# Designing an antibody Fv against a Chloroflexota nucleotidyltransferase

An arginine stands out in this binding site, on a loop near the end of the target sequence, with an isoleucine just before it. The target is a nucleotidyltransferase from a Chloroflexota bacterium, possibly a single domain of it, and the binder is an antibody Fv. Every structure and outcome here is a computed prediction, with no experiment behind it.

Target sequence: MTRLHTDHPLVQVETDLDGVPTLLRLNGVTHGEVGICNRWLVDDDWWREPVARHYYKLVTRDGLLCTVYLDEIRGTWHLERIFD

Starting Fv: VH: QVQLQQSDAELVKPGASVKISCKASGYDFGRQALHWVKQKPEQGLEWIGYITQKSEKAKYNEKFKGKATLTADKSSSTAYMQLNSLTSEDSAVYFCKMLVHGYWGQGTTLTVSS VL: DIVMTQSQKFMSTSLGNRVSVTCKASQNVGDNVAWFQQKPGQSPKTLIYSNFFQGSGVPDRFTGSGSGTDFTLTINNVQSEDLAEYFCQQMIPSPFTFGGGTKLEIK

Backbone model:
Amino acid sequence: MTRLHTDHPLVQVETDLDGVPTLLRLNGVTHGEVGICNRWLVDDDWWREPVARHYYKLVTRDGLLCTVYLDEIRGTWHLERIFD
Amino acid sequence: QVQLQQSDAELVKPGASVKISCKASGYDFGRQALHWVKQKPEQGLEWIGYITQKSEKAKYNEKFKGKATLTADKSSSTAYMQLNSLTSEDSAVYFCKMLVHGYWGQGTTLTVSS
Amino acid sequence: DIVMTQSQKFMSTSLGNRVSVTCKASQNVGDNVAWFQQKPGQSPKTLIYSNFFQGSGVPDRFTGSGSGTDFTLTINNVQSEDLAEYFCQQMIPSPFTFGGGTKLEIK
């Protein structure tokens, strides 16, 4: 039931009016002034569990490099991974 | 500022079809699924389905398969819901909505009357 | 289908009080719950999404809590404009079902 986003915890992302991330809140810590390194779309239509995601590879001012995505169906943001 | 503007109220006869529109502004229309919800005073809110505008793929509540058809026109930033074979049970207020930032359309009242 | 149950259909309170609107899911939905406010004659407004995050322009006095199957919308310092109906919705498996609503009256 809750496995759609397995190992991808919820994260709060603020965006500009075009939906581009500007700020990331992770584990109670605010990471402002994000830079967009890359973006891509995943639109996988499996009969059981369709997936529509907009991925962003981000770098924060304090040096966090991570990938987040918007679940376009539910309107929720998720952390996919952090890079070392 | 995001706005969802729905088409005007409809008064229609049983057996007819209707097409309700929902136009988005202040947003990249293709970024989020647009959801449709039915509201009747005594039955509350029912989720009808969504459409992802970029791929134009729709997912439906089983209760509404065959009743509702969801489409989108990316060039006009407008989503549509067609309701077929109307009966009095389809009389309701219909909303479109986006979940991020919590925006709902103003609602479209459909009255199906002899 | 997951059934979302709001056991109290009506609640009454006084200005300045704290009220709790409850919602129970028939199966575990994690934190994938949203709360909506609907004033008479208006479209719903999103108050809370993902159980914890406030919607755009929503006052801090509205908070969500709980997890799994038991969820609570708390309204602190109730104001006269809080006269409305409140709905929960689960957002993880389709169909994305709503609770039956709780009408809040202000004495």

Numbering runs sequentially along each chain, without an antibody scheme. Binder residues are marked heavy or light; all others belong to the target.

Initially, heavy Ala33 and His35 hydrogen-bond to the backbone of Glu72 and Ile73, while heavy Tyr50 and light Phe96 lie against Ile73. Heavy Leu99 touches Arg74, which also hydrogen-bonds to the backbone of light Met91 and Ile92. Each mutant is built from and compared with the parent, the best design so far.

1. Light Asn28→Ile leaves the modelled interface essentially unchanged. The asparagine in CDR-L1 only grazes Thr2, and isoleucine finds no lasting partner. Contacts appear elsewhere, including a salt bridge from heavy Lys54 to Glu72, but bring no net gain. The parent stays.

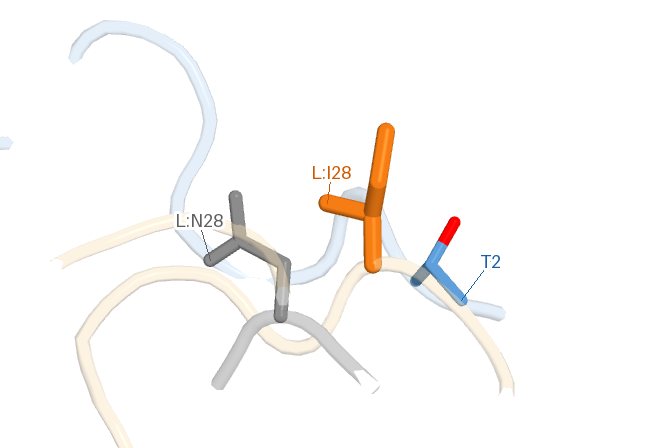
Light Asn28→Ile near Thr2, with the old side chain gray, the new one orange and target residues blue. Each close-up shows one of several predicted models, with close polar atoms joined by dashes; some don't hold up in repeat predictions, and the text doesn't count them.

2. Heavy Gly30→Leu with heavy Arg31→Lys is expected to have little effect on affinity. Neither glycine nor leucine engages the target. Heavy Arg31 rests on His54 and hydrogen-bonds to it, whereas lysine touches Gly19 and bonds to Tyr56 and the Asp18 backbone. This looks like an even exchange, and neither mutation is kept.

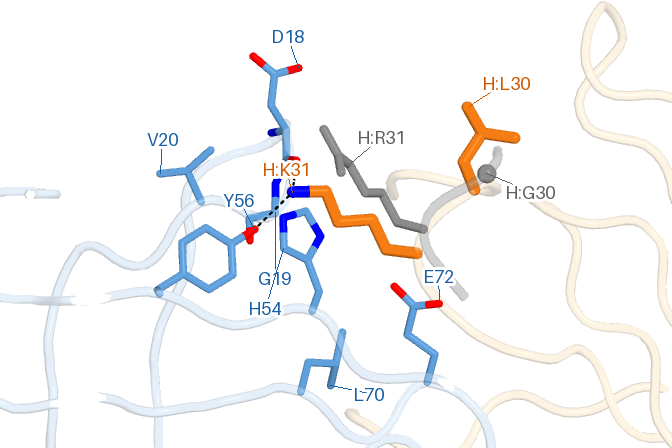
Heavy Gly30→Leu and Arg31→Lys, with Asp18, Gly19, His54 and Tyr56.

3. Light Ser50→Ala is predicted to be neutral for the complex. Both small CDR-L2 side chains sit against Leu10, suggesting that the hydroxyl contributes little beside this nonpolar neighbour. Serine remains.

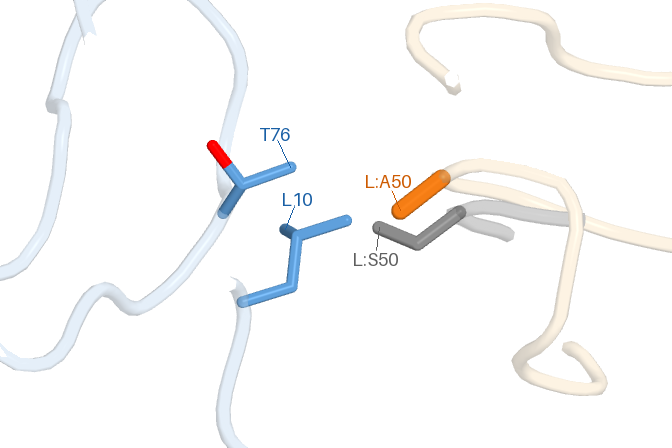
Light Ser50→Ala beside Leu10 and Thr76.

4. With light Val29→Ile, the modelled interface holds level. Valine brushes Thr2, and isoleucine makes no stable contact. Elsewhere heavy Lys54 bonds to His54 and Glu72 and heavy Gln32 meets Gly75, while light Phe53 leaves Gln12. The mutation is dropped.

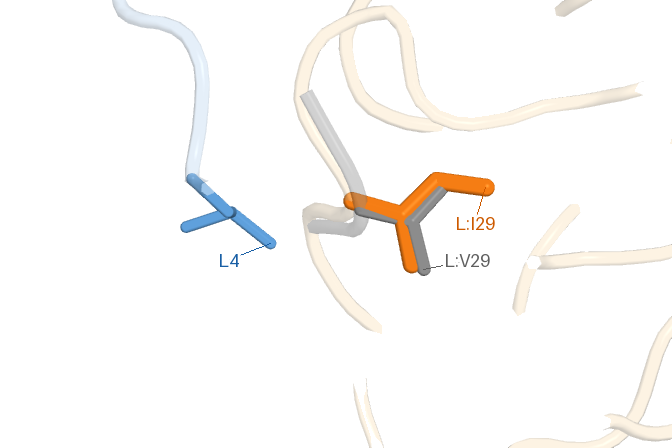
Light Val29→Ile near Leu4, with the old binder laid onto the new pose.

5. Heavy Gln32→Arg plus light Asn28→Asp leaves expected affinity about where it was. Glutamine skims Leu70 and Glu72; arginine settles against Leu70 but forms no salt bridge to the nearby acid. The light aspartate stays as marginal to Thr2 as asparagine. The parent is retained.

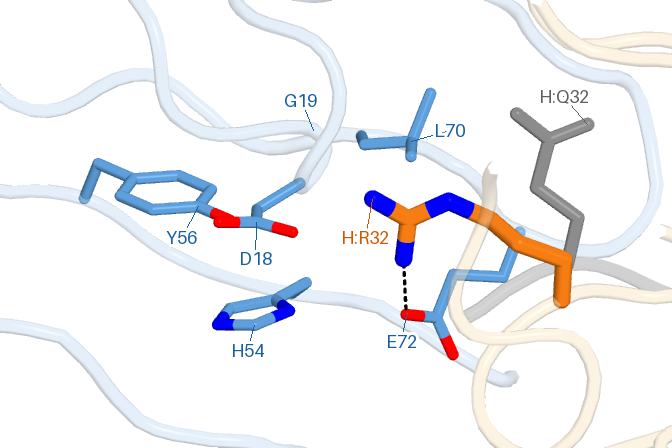
Heavy Gln32→Arg among target residues including Leu70 and Glu72.

6. Light Phe96→Met is predicted to destabilize the complex. The CDR-L3 phenylalanine lies against Ile73, and with methionine the binder cannot be placed reliably. Since both are hydrophobic, the broad, rigid shape of the ring probably matters. Phenylalanine stays.

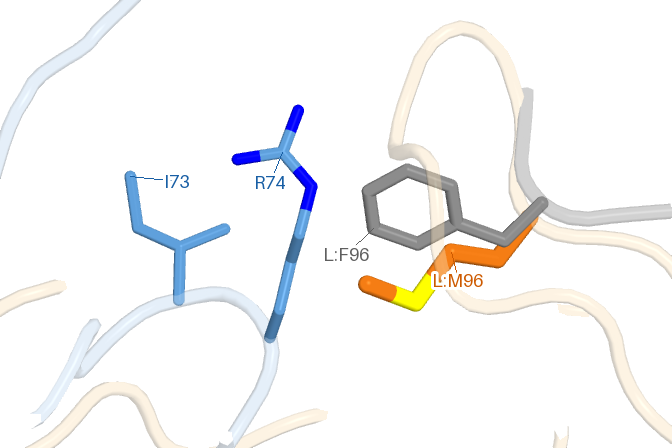
Light Phe96→Met beside Ile73 and Arg74.

7. Heavy Tyr27→His with light Tyr49→Arg neither improves nor harms the modelled interface. The tyrosines make only glancing contact, with Leu17 and Gln12 respectively. Histidine hydrogen-bonds to Asp18, and the framework arginine to the Gly75 backbone, but heavy Arg31 loses its bond to His54. New hydrogen bonds need not yield a net benefit, and the pair is set aside.

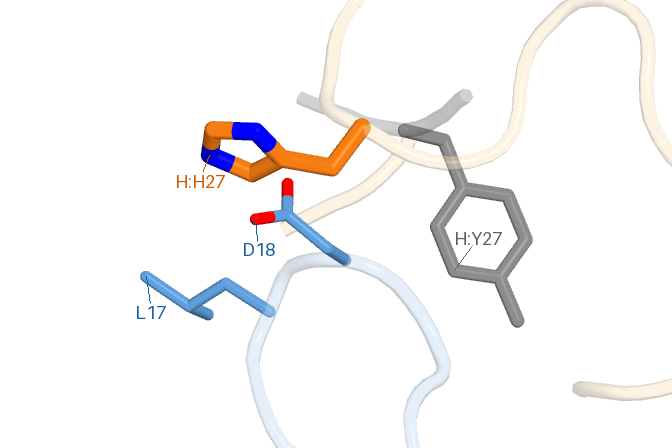
Heavy Tyr27→His beside Leu17 and Asp18.

8. For light Ile92→Met, no clear change in affinity is expected. Isoleucine touches Met1 and Leu4, and its backbone bonds to Arg74. With methionine the pose shifts and only a faint Arg74 contact remains at this position. The contacts do not explain why this costs so little. The parent stands.

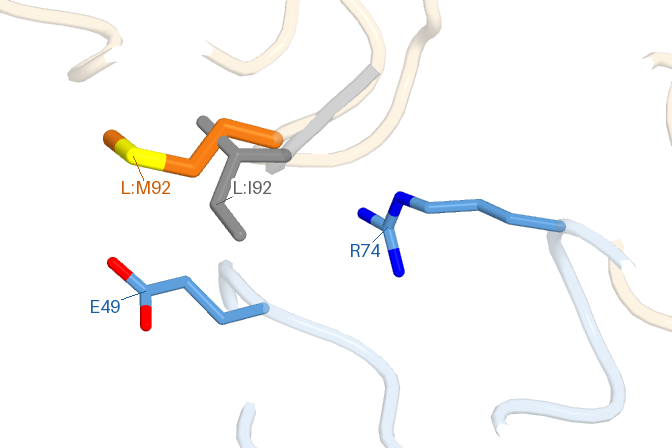
Light Ile92→Met with Glu49 and Arg74, the old binder laid onto the new pose.

9. Heavy Ala33→Asn together with heavy His35→Trp makes the modelled interface deteriorate. The original residues hold the backbone of Glu72 and Ile73, and alanine also touches Ile73. The mutant has no dependable binding geometry. Larger side chains may crowd this close approach, though neither can be blamed individually. Both are rejected.

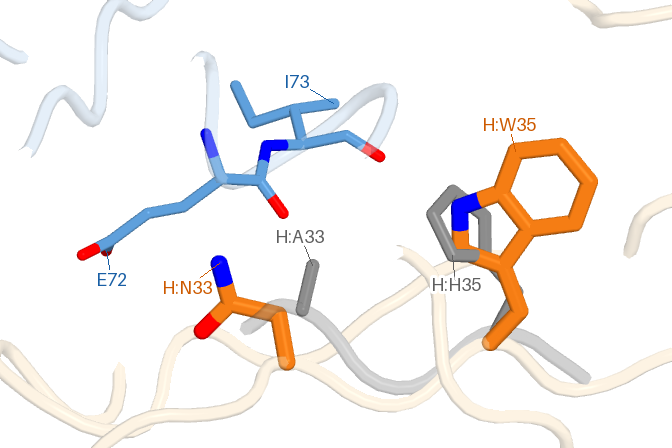
Heavy Ala33→Asn and His35→Trp by Glu72 and Ile73, with the mutant laid onto the parent's pose.

10. Light Ile92→Leu has no appreciable effect on predicted stability. Leucine exchanges Met1 and Leu4 for Thr2 and preserves the backbone bond to Arg74. Heavy Asp28 also gains a backbone bond to Leu17, and heavy Lys57 a salt bridge to Asp43. This position seems to accept several aliphatic shapes; isoleucine is kept.

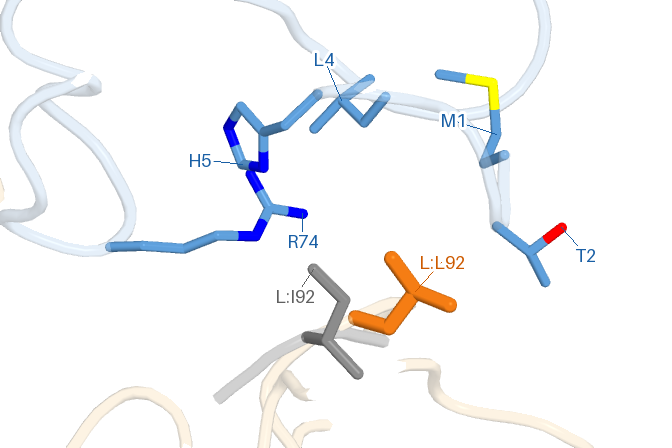
Light Ile92→Leu with Met1, Thr2, Leu4, His5 and Arg74.

11. Heavy Leu99→Asn is predicted to stabilize the complex. Leucine in CDR-H3 simply leans on Arg74. Asparagine keeps that contact and adds a hydrogen bond to the Arg74 backbone, plausibly satisfying a polar group that leucine cannot. Light Phe96 also reaches Arg74, heavy Lys59 meets Pro50, and the light Ser94 backbone bonds to Glu49. This mutant becomes the parent.

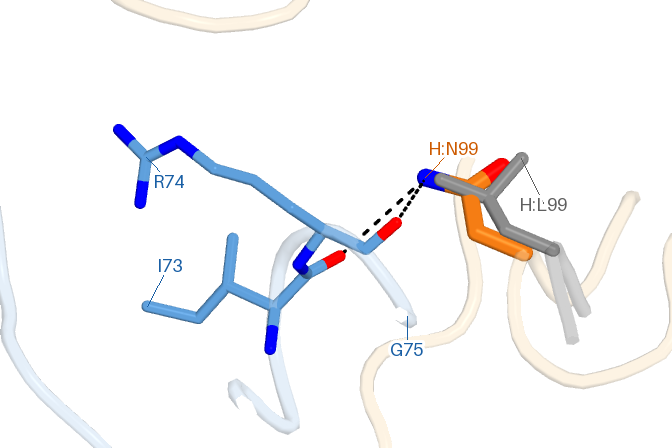
Heavy Leu99→Asn beside Ile73, Arg74 and Gly75.

12. Heavy His35→Val with light Phe53→His is expected to reduce affinity. In the parent, heavy His35 touches Ile73 and bonds to its backbone, while light Phe53 covers Val11 and Gln12. The mutant's placement is too uncertain to assign contacts. Valine's side chain cannot hydrogen-bond, a plausible cause, but the light mutation may contribute. Neither is carried forward.

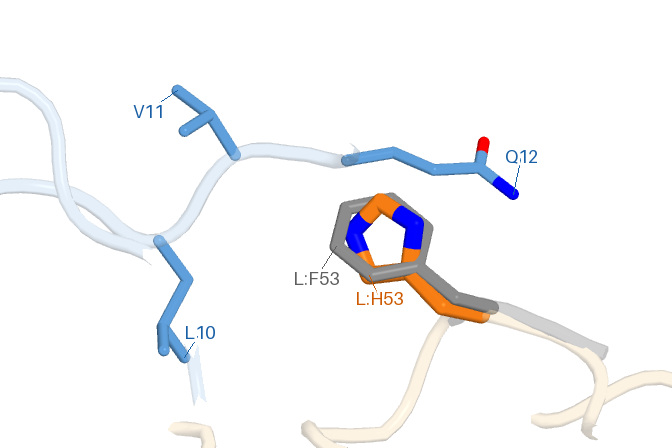
Light Phe53→His near Leu10, Val11 and Gln12, with the mutant laid onto the parent's pose.

13. With heavy Lys54→Arg and light Asn32→Leu, the modelled interface improves. The CDR-H2 lysine has no persistent contact in this parent; arginine lies along Leu41 and forms salt bridges with Asp43 and Glu72, a role that suits its broad guanidinium group. Light Asn32 hardly reaches Leu10, whereas leucine nestles against Leu10 and Thr76. The light Ser94 bond to Glu49 is lost. Either mutation could supply the gain, and both enter the parent.

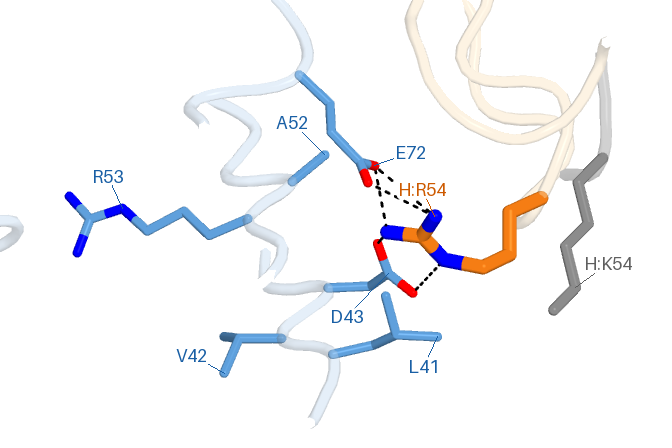
Heavy Lys54→Arg among target residues including Leu41, Asp43 and Glu72.

14. Heavy Arg54→His with heavy Lys57→Arg is predicted to destabilize the complex. Histidine, shorter and mostly uncharged, gives up Leu41 and the salt bridges to Asp43 and Glu72, merely grazing Asp43. Heavy Arg57 retains the positive charge but not lysine's salt bridge to Asp45. Lost charge pairing probably explains the decline, though the mutations cannot be separated. The parent is unchanged.

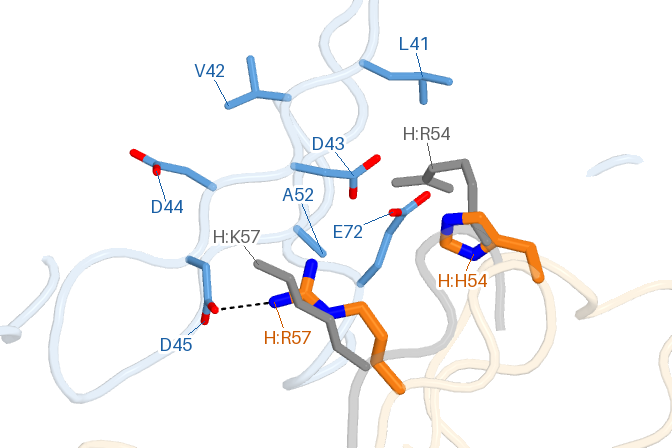
Heavy Arg54→His and Lys57→Arg, with Leu41, Asp43, Asp45 and Glu72.

15. Heavy Arg31→Tyr with heavy Thr52→Leu is expected to enhance affinity. Arginine, which in this parent bonds to the Asp18 backbone, gives way to a ring resting on Leu41 and His54. Threonine scarcely meets Ala52 and Ile73, while leucine fits against both. Better nonpolar coverage is the likely reason, with each mutation's share unknown. Both join the parent.

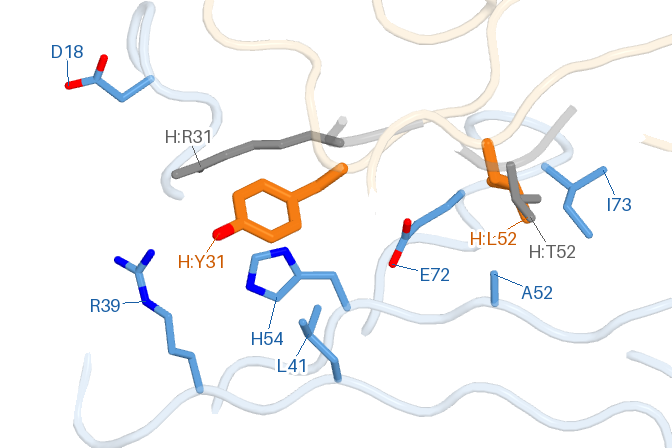
Heavy Arg31→Tyr and Thr52→Leu, with Asp18, Leu41, Ala52, His54 and Ile73.

16. Light Met91→Ile leaves predicted stability much the same. Both residues touch Arg74 and bond to it through their backbone, an interaction that needs no particular side chain. Heavy Tyr27 loses contact with Leu17. Methionine is retained.

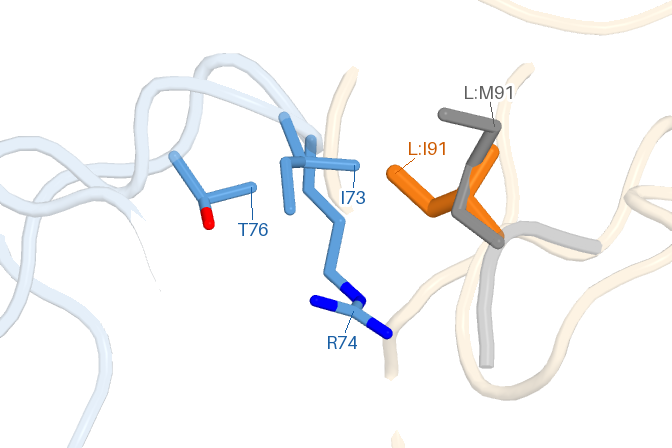
Light Met91→Ile beside Ile73, Arg74 and Thr76.

17. Heavy Gln32→Val with light Phe96→Asn causes the modelled interface to deteriorate sharply. Heavy residue 32 stays peripheral, glutamine skimming Glu72 and valine skimming Leu70 and Glu72. Asparagine, small and polar, loses the ring's contact with Ile73. Given mutant 6, losing the ring is the likelier cause, although valine may contribute. Both are discarded.

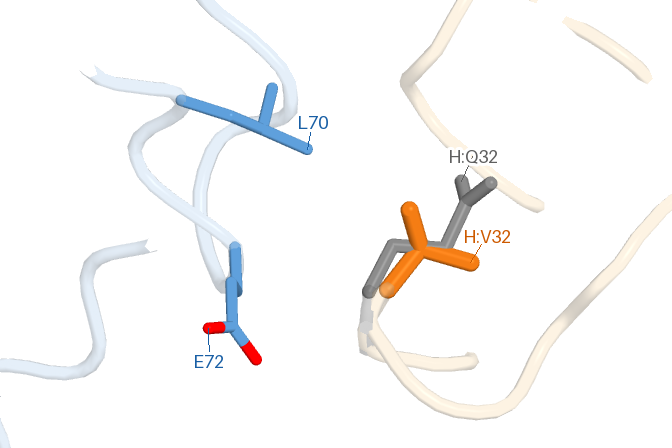
Heavy Gln32→Val near Leu70 and Glu72.

The best design is mutant 15, carrying heavy Arg31→Tyr, Thr52→Leu, Lys54→Arg and Leu99→Asn, plus light Asn32→Leu. It is predicted to form a far more stable complex than the starting Fv, though its interface is modelled with only moderate confidence.

Final Fv: VH: QVQLQQSDAELVKPGASVKISCKASGYDFGYQALHWVKQKPEQGLEWIGYILQRSEKAKYNEKFKGKATLTADKSSSTAYMQLNSLTSEDSAVYFCKMNVHGYWGQGTTLTVSS VL: DIVMTQSQKFMSTSLGNRVSVTCKASQNVGDLVAWFQQKPGQSPKTLIYSNFFQGSGVPDRFTGSGSGTDFTLTINNVQSEDLAEYFCQQMIPSPFTFGGGTKLEIK

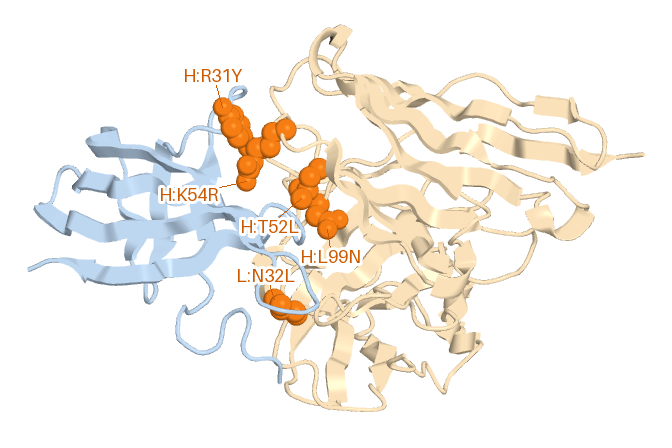
The final complex, with the target pale blue, the binder pale orange and side chains that differ from the start as orange spheres.

The predictions favor a binder centred on the loop from Glu72 to Arg74. Ile73 is best served by the aromatic rings of light Phe96 and heavy Tyr50, while heavy Ala33, His35 and Asn99 hydrogen-bond to the loop backbone. Light residues 91 and 92 bond to Arg74 through their own backbone and tolerate the aliphatic replacements tried.

Around this centre, the favored designs place positive charges opposite acids: heavy Arg54 at Asp43 and Glu72, and heavy Lys57 at Asp45. They also cover nonpolar patches, with heavy Tyr31 on Leu41 and His54, heavy Leu52 on Ala52 and Ile73, and light Leu32 on Leu10. The evidence for these positions comes from paired mutations.

The predictions argue against removing the ring of light Phe96 and, less directly, against disturbing heavy Ala33 and His35 or the CDR-H2 salt bridges. The changes tried at light 28 and 29, on the edge of the site, offer little.